The surface to be covered here mixes aromatic rings with carboxylates, and sets a few basic side chains beside them. A binder has to bury the rings against nonpolar groups while giving the acids partners, because a charge buried without one is costly. The target is a GNAT family N-acetyltransferase from Halobacteriales, and the sequence shown may be one domain of it. Enzymes of this family typically move an acetyl group from acetyl-CoA to an amine. The binder is a nanobody, numbered sequentially along the chain shown. All structures and outcomes below are computed: they rest on a model's own judgement of the interface, and nothing has been measured.

Target sequence: MVNFIPLVPESPAFERVIDCYRDVWASAGEGEARTSVAERFSAHATYPGYRGVVALATDPDELAAAGVEGEDEAVLGYCYGYASRPDQYYHGLLRESLPVEEGDRWLADCFEFVELGVHVGARERGLGSTLHDALLDGVENATSLLTTGVENDPARRFYERRGWDVVHEPFESDDGRPYVVMGRSLGQDAGAAGSDRGRV
Starting binder sequence: QVQLQESGGGLVQAGGSLRLSCAGSGRDFSSLRMAWFRQAPGKEREFVSSIGSKKGRTVYRDSVKGRFTIARDNAANAVYLQMNSLKPEDTAVYYCAAAEGIPPTEYWGQGTQVTVSS

In silico complex, binder last:
């Protein structure tokens, strides 16, 4: 059985979430220091409208399936986001990067979808979809935005299947790497009844 | 640990000019995107201007474009905001910010008061 619990810095699972993040991105060659990741996740957890979810396994069969059978529990995935507000640096950068009408549409009442990661041993099991839906369930904002690498085809396909559209590409950051900004309207019903929208 | 300290605020008559400075410590700023935000009483803090690290690309809020100029001096580990043709609606606490990553870790200064009298 996989339990879904809040992702907060005071959670016993928090350190395991940081380890999961680093494992998810290790193959990308990004060697980000553990303390830097923890500081960023902790800082974001203080932002208005923050929501975070951890997929936690304690069942022996789930632990074995993920390749961590020697542990009492394991983080299989995590996600989080927060309200995008004008007093945030990134809100300002996004608004500058978008045409005025798109900025007004997408950023007026927006949830920033920040992180979604699934443990390599737990992929292909629908956990990404479950985490995505659990995070957005109950979000009262009118829209959500996310940013991912232009060349991250698996993530782009994943989000497109869940009703996300390209809002702006390329989104140039100062680090020289191109990104894409994707967006989703968060109507009253983001469930199965809304699955036929946004697949253009 | 990045620390940011603003200076140069004060009282100025409408039509006047001020130059804000932001001094950084705790790391080299040359790799960080830098920005100015402001907060008027009772309002949300809002973006004013930013300057990129590598290409030096500048961005301005429409209401300040042509009046404000952002600049950086990496040797001095500093960023500046030259504010000309000031208006009473520019009255605010001005904050220096730095950002690393996407979405970033954000670092903020303590702010400097700018008051524009009519």

In the starting model, the binder's CDR1, CDR2 and CDR3 all meet the target, helped by framework residues such as Phe37, Arg45 and Phe47. Each variant is compared with the reference, the best design so far, which at the outset is the starting binder.

The Ser53 to Gly variant's affinity for the target is estimated to be lower than that of the reference, which stays in place. Ser53 sits in CDR2, where its backbone hydrogen-bonds to the target's Asp174. The model gives Gly53 no reliable placement, so that contact can't be counted on. Glycine's extra flexibility may leave the loop less settled.

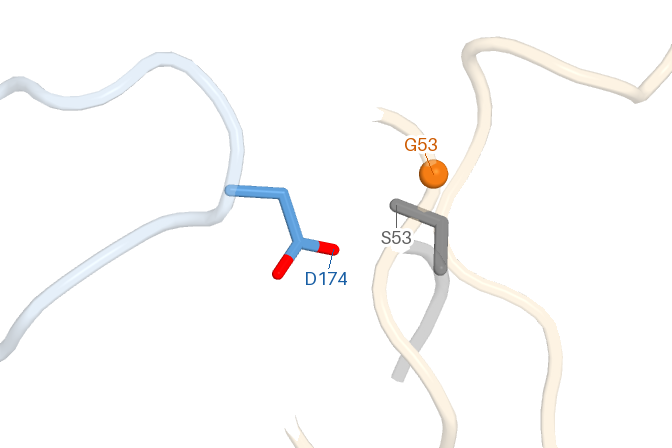
Close-up of Ser53 to Gly, with the old side chain in gray, the new one in orange and the target's Asp174 in blue. Only one of the repeated predictions is pictured each time, with dashes for its possible hydrogen bonds; the text follows the consensus of the predictions, so the two can differ.

Per the model, binding after Met34 to Tyr moves sharply upward relative to the reference, and the swap is carried forward. Position 34 is in CDR1, and both the old and the new side chain make only marginal contact with the target's Tyr89. Elsewhere, binder Arg33 gains a hydrogen bond to Ser173 and gives up its contact with Leu93, while binder Tyr107 comes to rest against Glu39. These changes are too modest to explain so large a predicted gain.

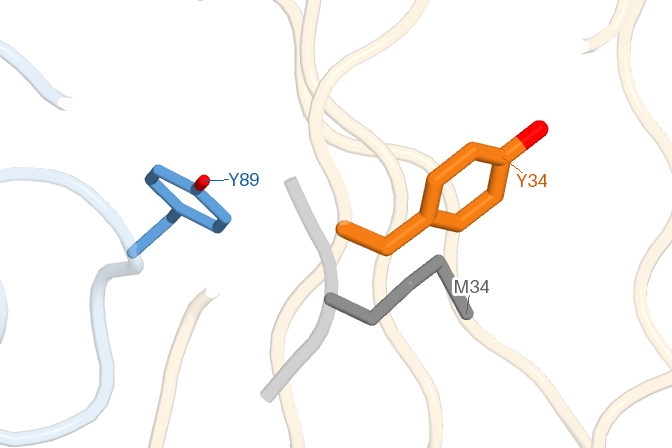
Close-up of Met34 to Tyr, with the target's Tyr89.

Carrying Gly101 to Leu, the binder is probably a stronger one than the reference, and it takes over that role. Gly101, in CDR3, has no steady contact with the target. Leu101 lies against the target's Tyr89, Glu172 and Tyr179. Binder Arg33 also forms a salt bridge with Glu172, though it loses its hydrogen bond to Ser173, and binder Ile102 and Pro103 move off Tyr90. The likely benefit is a nonpolar side chain covering tyrosine rings where there was none.

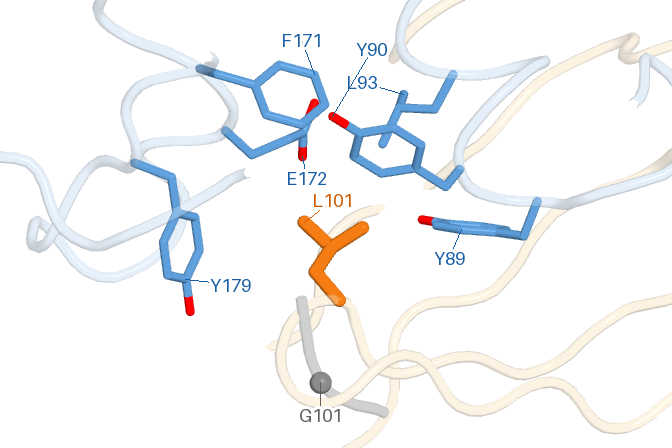
Close-up of Gly101 to Leu, the old binder laid onto the new pose, with the target's Tyr89, Tyr90, Leu93, Phe171, Glu172 and Tyr179.

The predicted consequence of Ser53 to Arg together with Leu101 to Ile is strengthened binding, and the pair becomes the reference. In CDR2, Ser53 hydrogen-bonds to Asp174 through both backbone and side chain; Arg53 instead forms salt bridges with Asp174 and Asp175. In CDR3, Ile101 gives up Tyr89 but keeps Glu172 and Tyr179 and reaches Thr147 and Phe171. A positive charge facing two acids is a plausible contributor, but the swaps came together, so neither can be credited alone.

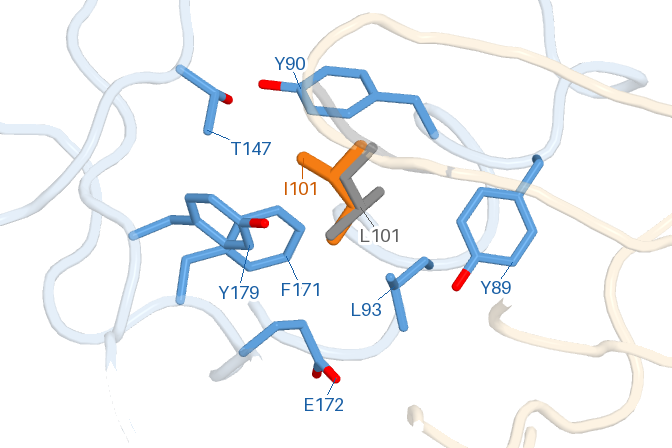
Close-up of Leu101 to Ile, with the target's Tyr89, Tyr90, Leu93, Thr147, Phe171, Glu172 and Tyr179.

The Pro104 to Gly variant's affinity for the target is estimated to be far lower than that of the reference, which is kept. Pro104, in CDR3, hydrogen-bonds through its backbone to the target's His44 and rests its ring against Val114. Gly104 keeps the hydrogen bond but loses the Val114 contact. Binder Arg33 also loses its salt bridge with Glu172, although binder Arg61 gains one with Glu96. Glycine has neither the nonpolar surface nor the stiffness of proline, which may be what costs the variant.

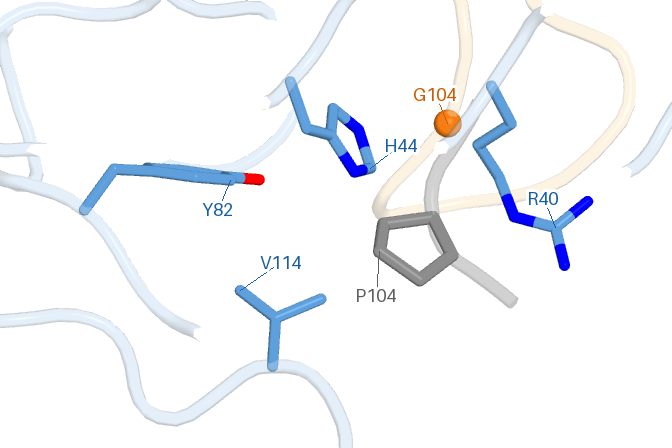
Close-up of Pro104 to Gly, with the target's Arg40, His44, Tyr82 and Val114.

Per the model, binding after Ala99 to Val moves steeply downward relative to the reference, which is unchanged. Ala99, in CDR3, sits against the target's Tyr89, and Val99 still does. The differences are around it: binder Phe47, Ser50 and Ile101 now touch Tyr89, while Arg33 leaves that ring, Arg45 loses its hydrogen bond to the backbone of Asp87, and Phe47 leaves Leu93. The added bulk probably disturbs the neighbors.

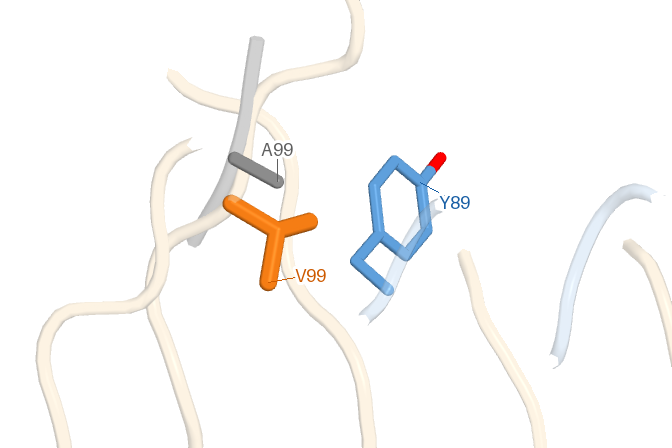
Close-up of Ala99 to Val, with the target's Tyr89.

Carrying Arg53 to His and Ala99 to Gly, the binder is probably a much weaker one than the reference, which holds. Arg53 makes the CDR2 salt bridges with the target's Asp174 and Asp175, and Ala99 is the CDR3 residue against Tyr89. The model places neither replacement reliably. Histidine is usually mostly neutral, so it would be a poorer partner for two acids, but the pairing hides how much each swap matters.

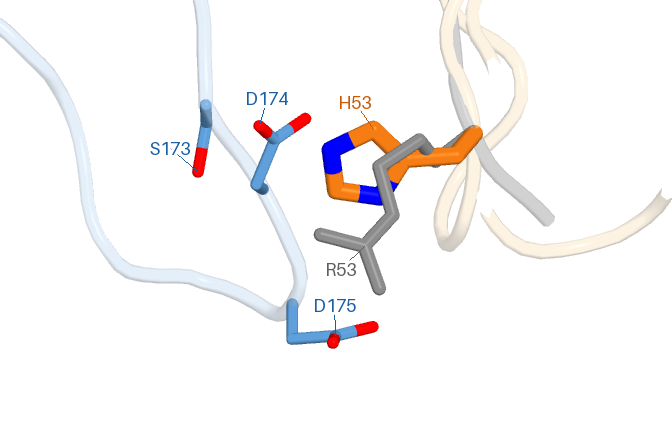
Close-up of Arg53 to His, the variant laid onto the earlier design's pose, with the target's Ser173, Asp174 and Asp175.

The predicted consequence of Glu106 to Asn is severely weakened binding, and the reference stands. Glu106, in CDR3, hydrogen-bonds through its side chain to the backbone of the target's Tyr89 and lies along Gln88 and Tyr89. Asn106 has no dependable position in the model. Asparagine is polar too, but it is shorter and uncharged, and may not replace that contact.

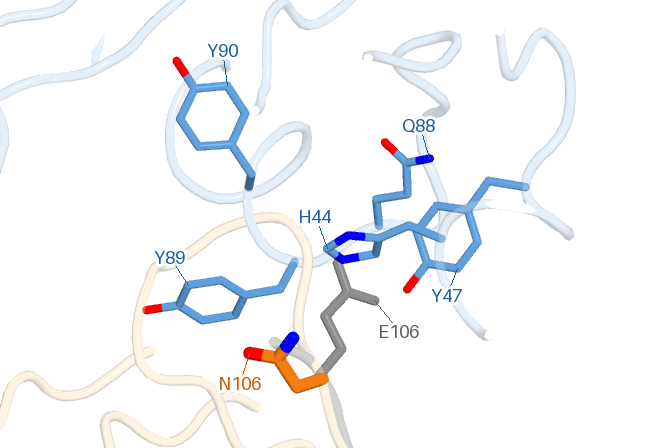
Close-up of Glu106 to Asn, the variant laid onto the earlier design's pose, with the target's His44, Tyr47, Gln88, Tyr89 and Tyr90.

The affinity of the variant with Lys54 to Val and Ile101 to Val is estimated to be far lower than that of the reference, which remains. Lys54, in CDR2, forms a salt bridge with the target's Asp175. Val54 still touches that acid and gains backbone hydrogen bonding to Asp174, but cannot pair with a charge. In CDR3, Val101 keeps Tyr179 and loses Thr147, Phe171 and Glu172. Binder Arg33 also drops its salt bridge with Glu172. Lost charge pairing and lost nonpolar cover could both contribute, and the variant does not separate them.

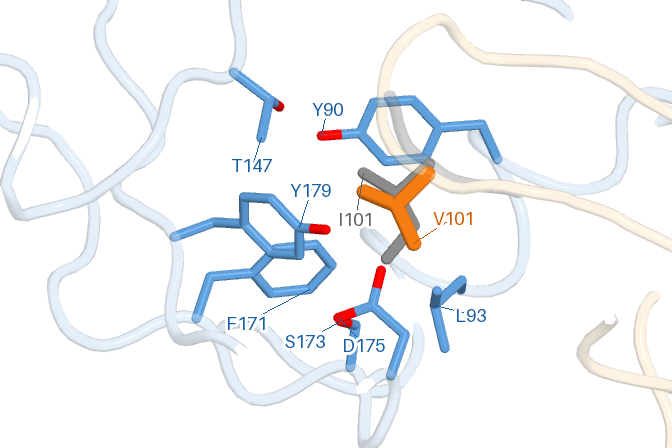
Close-up of Ile101 to Val, with the target's Tyr90, Leu93, Thr147, Phe171, Ser173, Asp175 and Tyr179.

Per the model, binding after Ala99 to Leu moves far downward relative to the reference, which stays as it was. At this CDR3 position, Leu99 touches the target's Tyr90 as well as Tyr89, so its own contact grows. Meanwhile binder Phe47 loses Gly92, Leu93 and Glu96, and binder Arg53 comes near Arg177, a like charge. The larger side chain seems to gain its contact at its neighbors' expense.

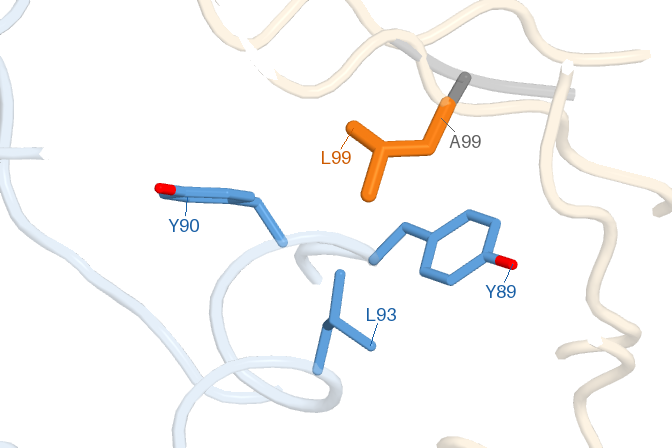
Close-up of Ala99 to Leu, with the target's Tyr89, Tyr90 and Leu93.

Carrying Pro103 to Asp, the binder is probably a far weaker one than the reference, which is retained. Pro103, in CDR3, rests against the target's Arg40. An acid near an arginine might look attractive, yet the model finds no trustworthy position for Asp103. The contacts don't settle why; losing proline's nonpolar surface is one possibility.

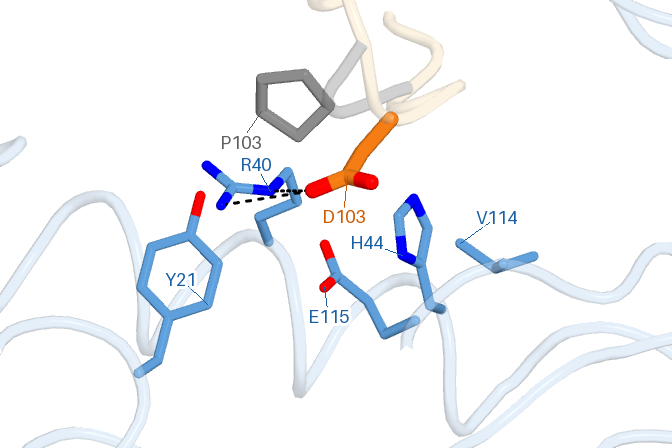
Close-up of Pro103 to Asp, with the target's Tyr21, Arg40, His44, Val114 and Glu115.

The predicted consequence of Ile102 to Pro is greatly weakened binding, so the reference is not replaced. Ile102, in CDR3, covers the target's Thr147, Thr148 and Tyr179; Pro102 keeps only Tyr179. Next to it, binder Ile101 loses Phe171 and Glu172. Proline's smaller, more rigid side chain probably covers this patch less well.

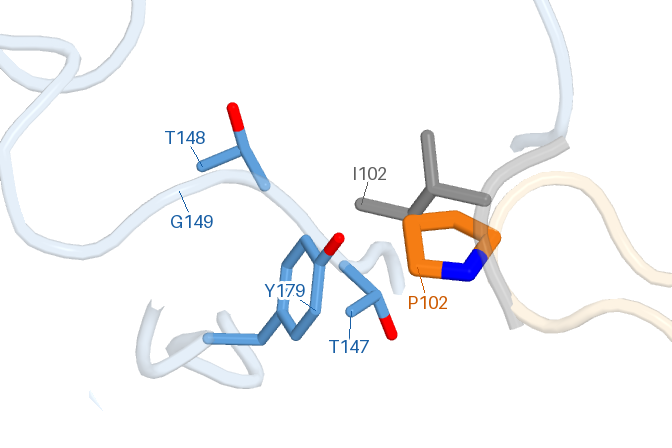
Close-up of Ile102 to Pro, with the target's Thr147, Thr148, Gly149 and Tyr179.

The Ile102 to Leu variant's affinity for the target is estimated to be close to that of the reference, which is kept. At the same CDR3 position, Leu102 holds on to Thr148 and Tyr179 and gives up Thr147. Leucine matches isoleucine in size and nonpolar character, which likely explains the small effect.

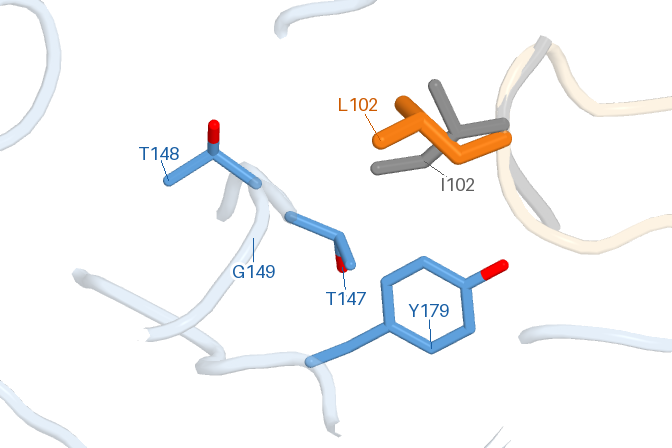
Close-up of Ile102 to Leu, with the target's Thr147, Thr148, Gly149 and Tyr179.

Per the model, binding after Ile101 to Val and Thr105 to Val moves heavily downward relative to the reference, which is untouched. Both positions are in CDR3. Val101 keeps the target's Thr147 and picks up Tyr90, but loses Phe171, Glu172 and Tyr179. Val105 stays against Arg40, as Thr105 does. Binder Arg53 also loses its salt bridge with Asp175. Valine's shorter side chain at 101 may cover less, though the two swaps can't be told apart.

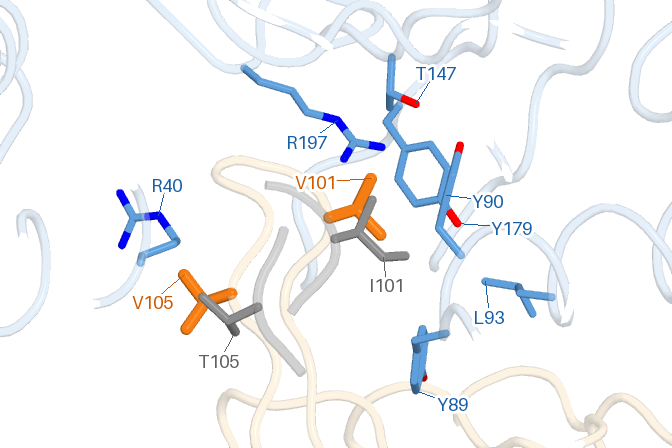
Close-up of Ile101 to Val and Thr105 to Val, with the target's Arg40, Tyr89, Tyr90, Leu93, Thr147, Tyr179 and Arg197.

Carrying Ala99 to His and Ile102 to Val, the binder is probably a much weaker one than the reference. In CDR3, Ala99 sits against the target's Tyr89, and Ile102 covers Thr147, Thr148 and Tyr179. Neither new side chain is placed with any certainty. Histidine is much larger than alanine and valine smaller than isoleucine, so either could hurt the fit; the pair leaves the blame open.

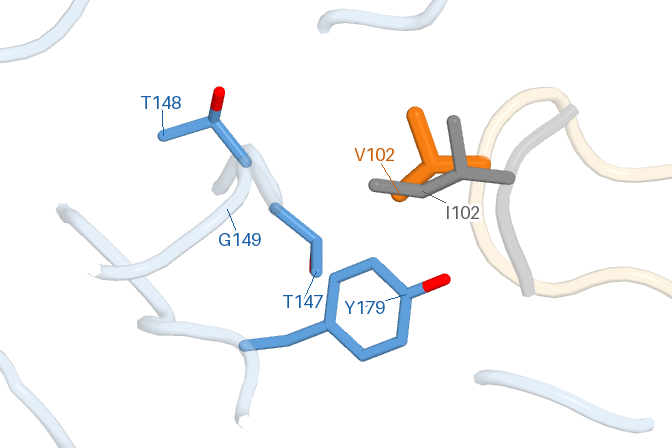
Close-up of Ile102 to Val, with the target's Thr147, Thr148, Gly149 and Tyr179.

The best design overall is therefore the one carrying Tyr34, Arg53 and Ile101, predicted to bind far better than the starting binder.

Final binder sequence: QVQLQESGGGLVQAGGSLRLSCAGSGRDFSSLRYAWFRQAPGKEREFVSSIGRKKGRTVYRDSVKGRFTIARDNAANAVYLQMNSLKPEDTAVYYCAAAEIIPPTEYWGQGTQVTVSS

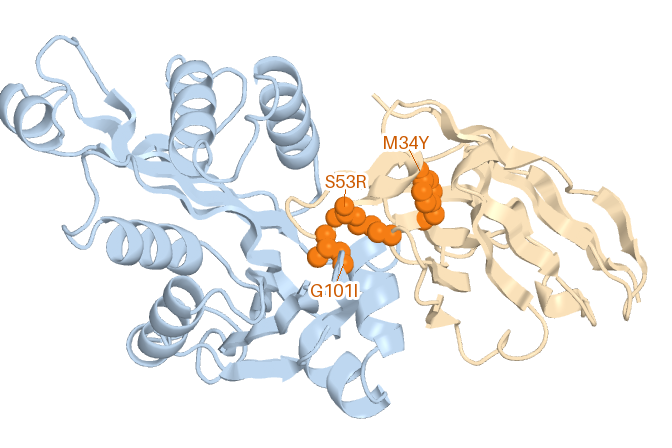
The whole final complex, with the target in pale blue, the binder in pale orange and the side chains that differ from the start as orange spheres.

What this target wants, as far as the predictions show, is positive charge from CDR1 and CDR2 and a closely fitted, mostly nonpolar CDR3. Arg33, Arg53 and Lys54 face the target's acids at Glu172, Asp174 and Asp175. The predictions favor keeping them basic, although the evidence at 53 and 54 comes partly or wholly from paired swaps, and Arg33 itself was never varied. Tyr34 is strongly favored for reasons the contacts don't reveal.

In CDR3, position 99 favors a small alanine against Tyr89: valine and leucine are each predicted to be far worse, and glycine and histidine fared badly only in company. Position 101 wants a branched, nonpolar side chain of leucine or isoleucine size. Leucine clearly improves on glycine, while valine looks poor, though only in pairs. Position 102 accepts isoleucine or leucine but not proline, with valine doubtful. Prolines at 103 and 104 are worth keeping, as is Glu106 for its hold on the backbone of Tyr89. The predictions advise against extra bulk at 99, an acid at 103, glycine at 104 and a shorter, neutral side chain at 106. The framework contacts of Phe37, Glu44, Arg45 and Phe47 were never varied, so their value remains an assumption.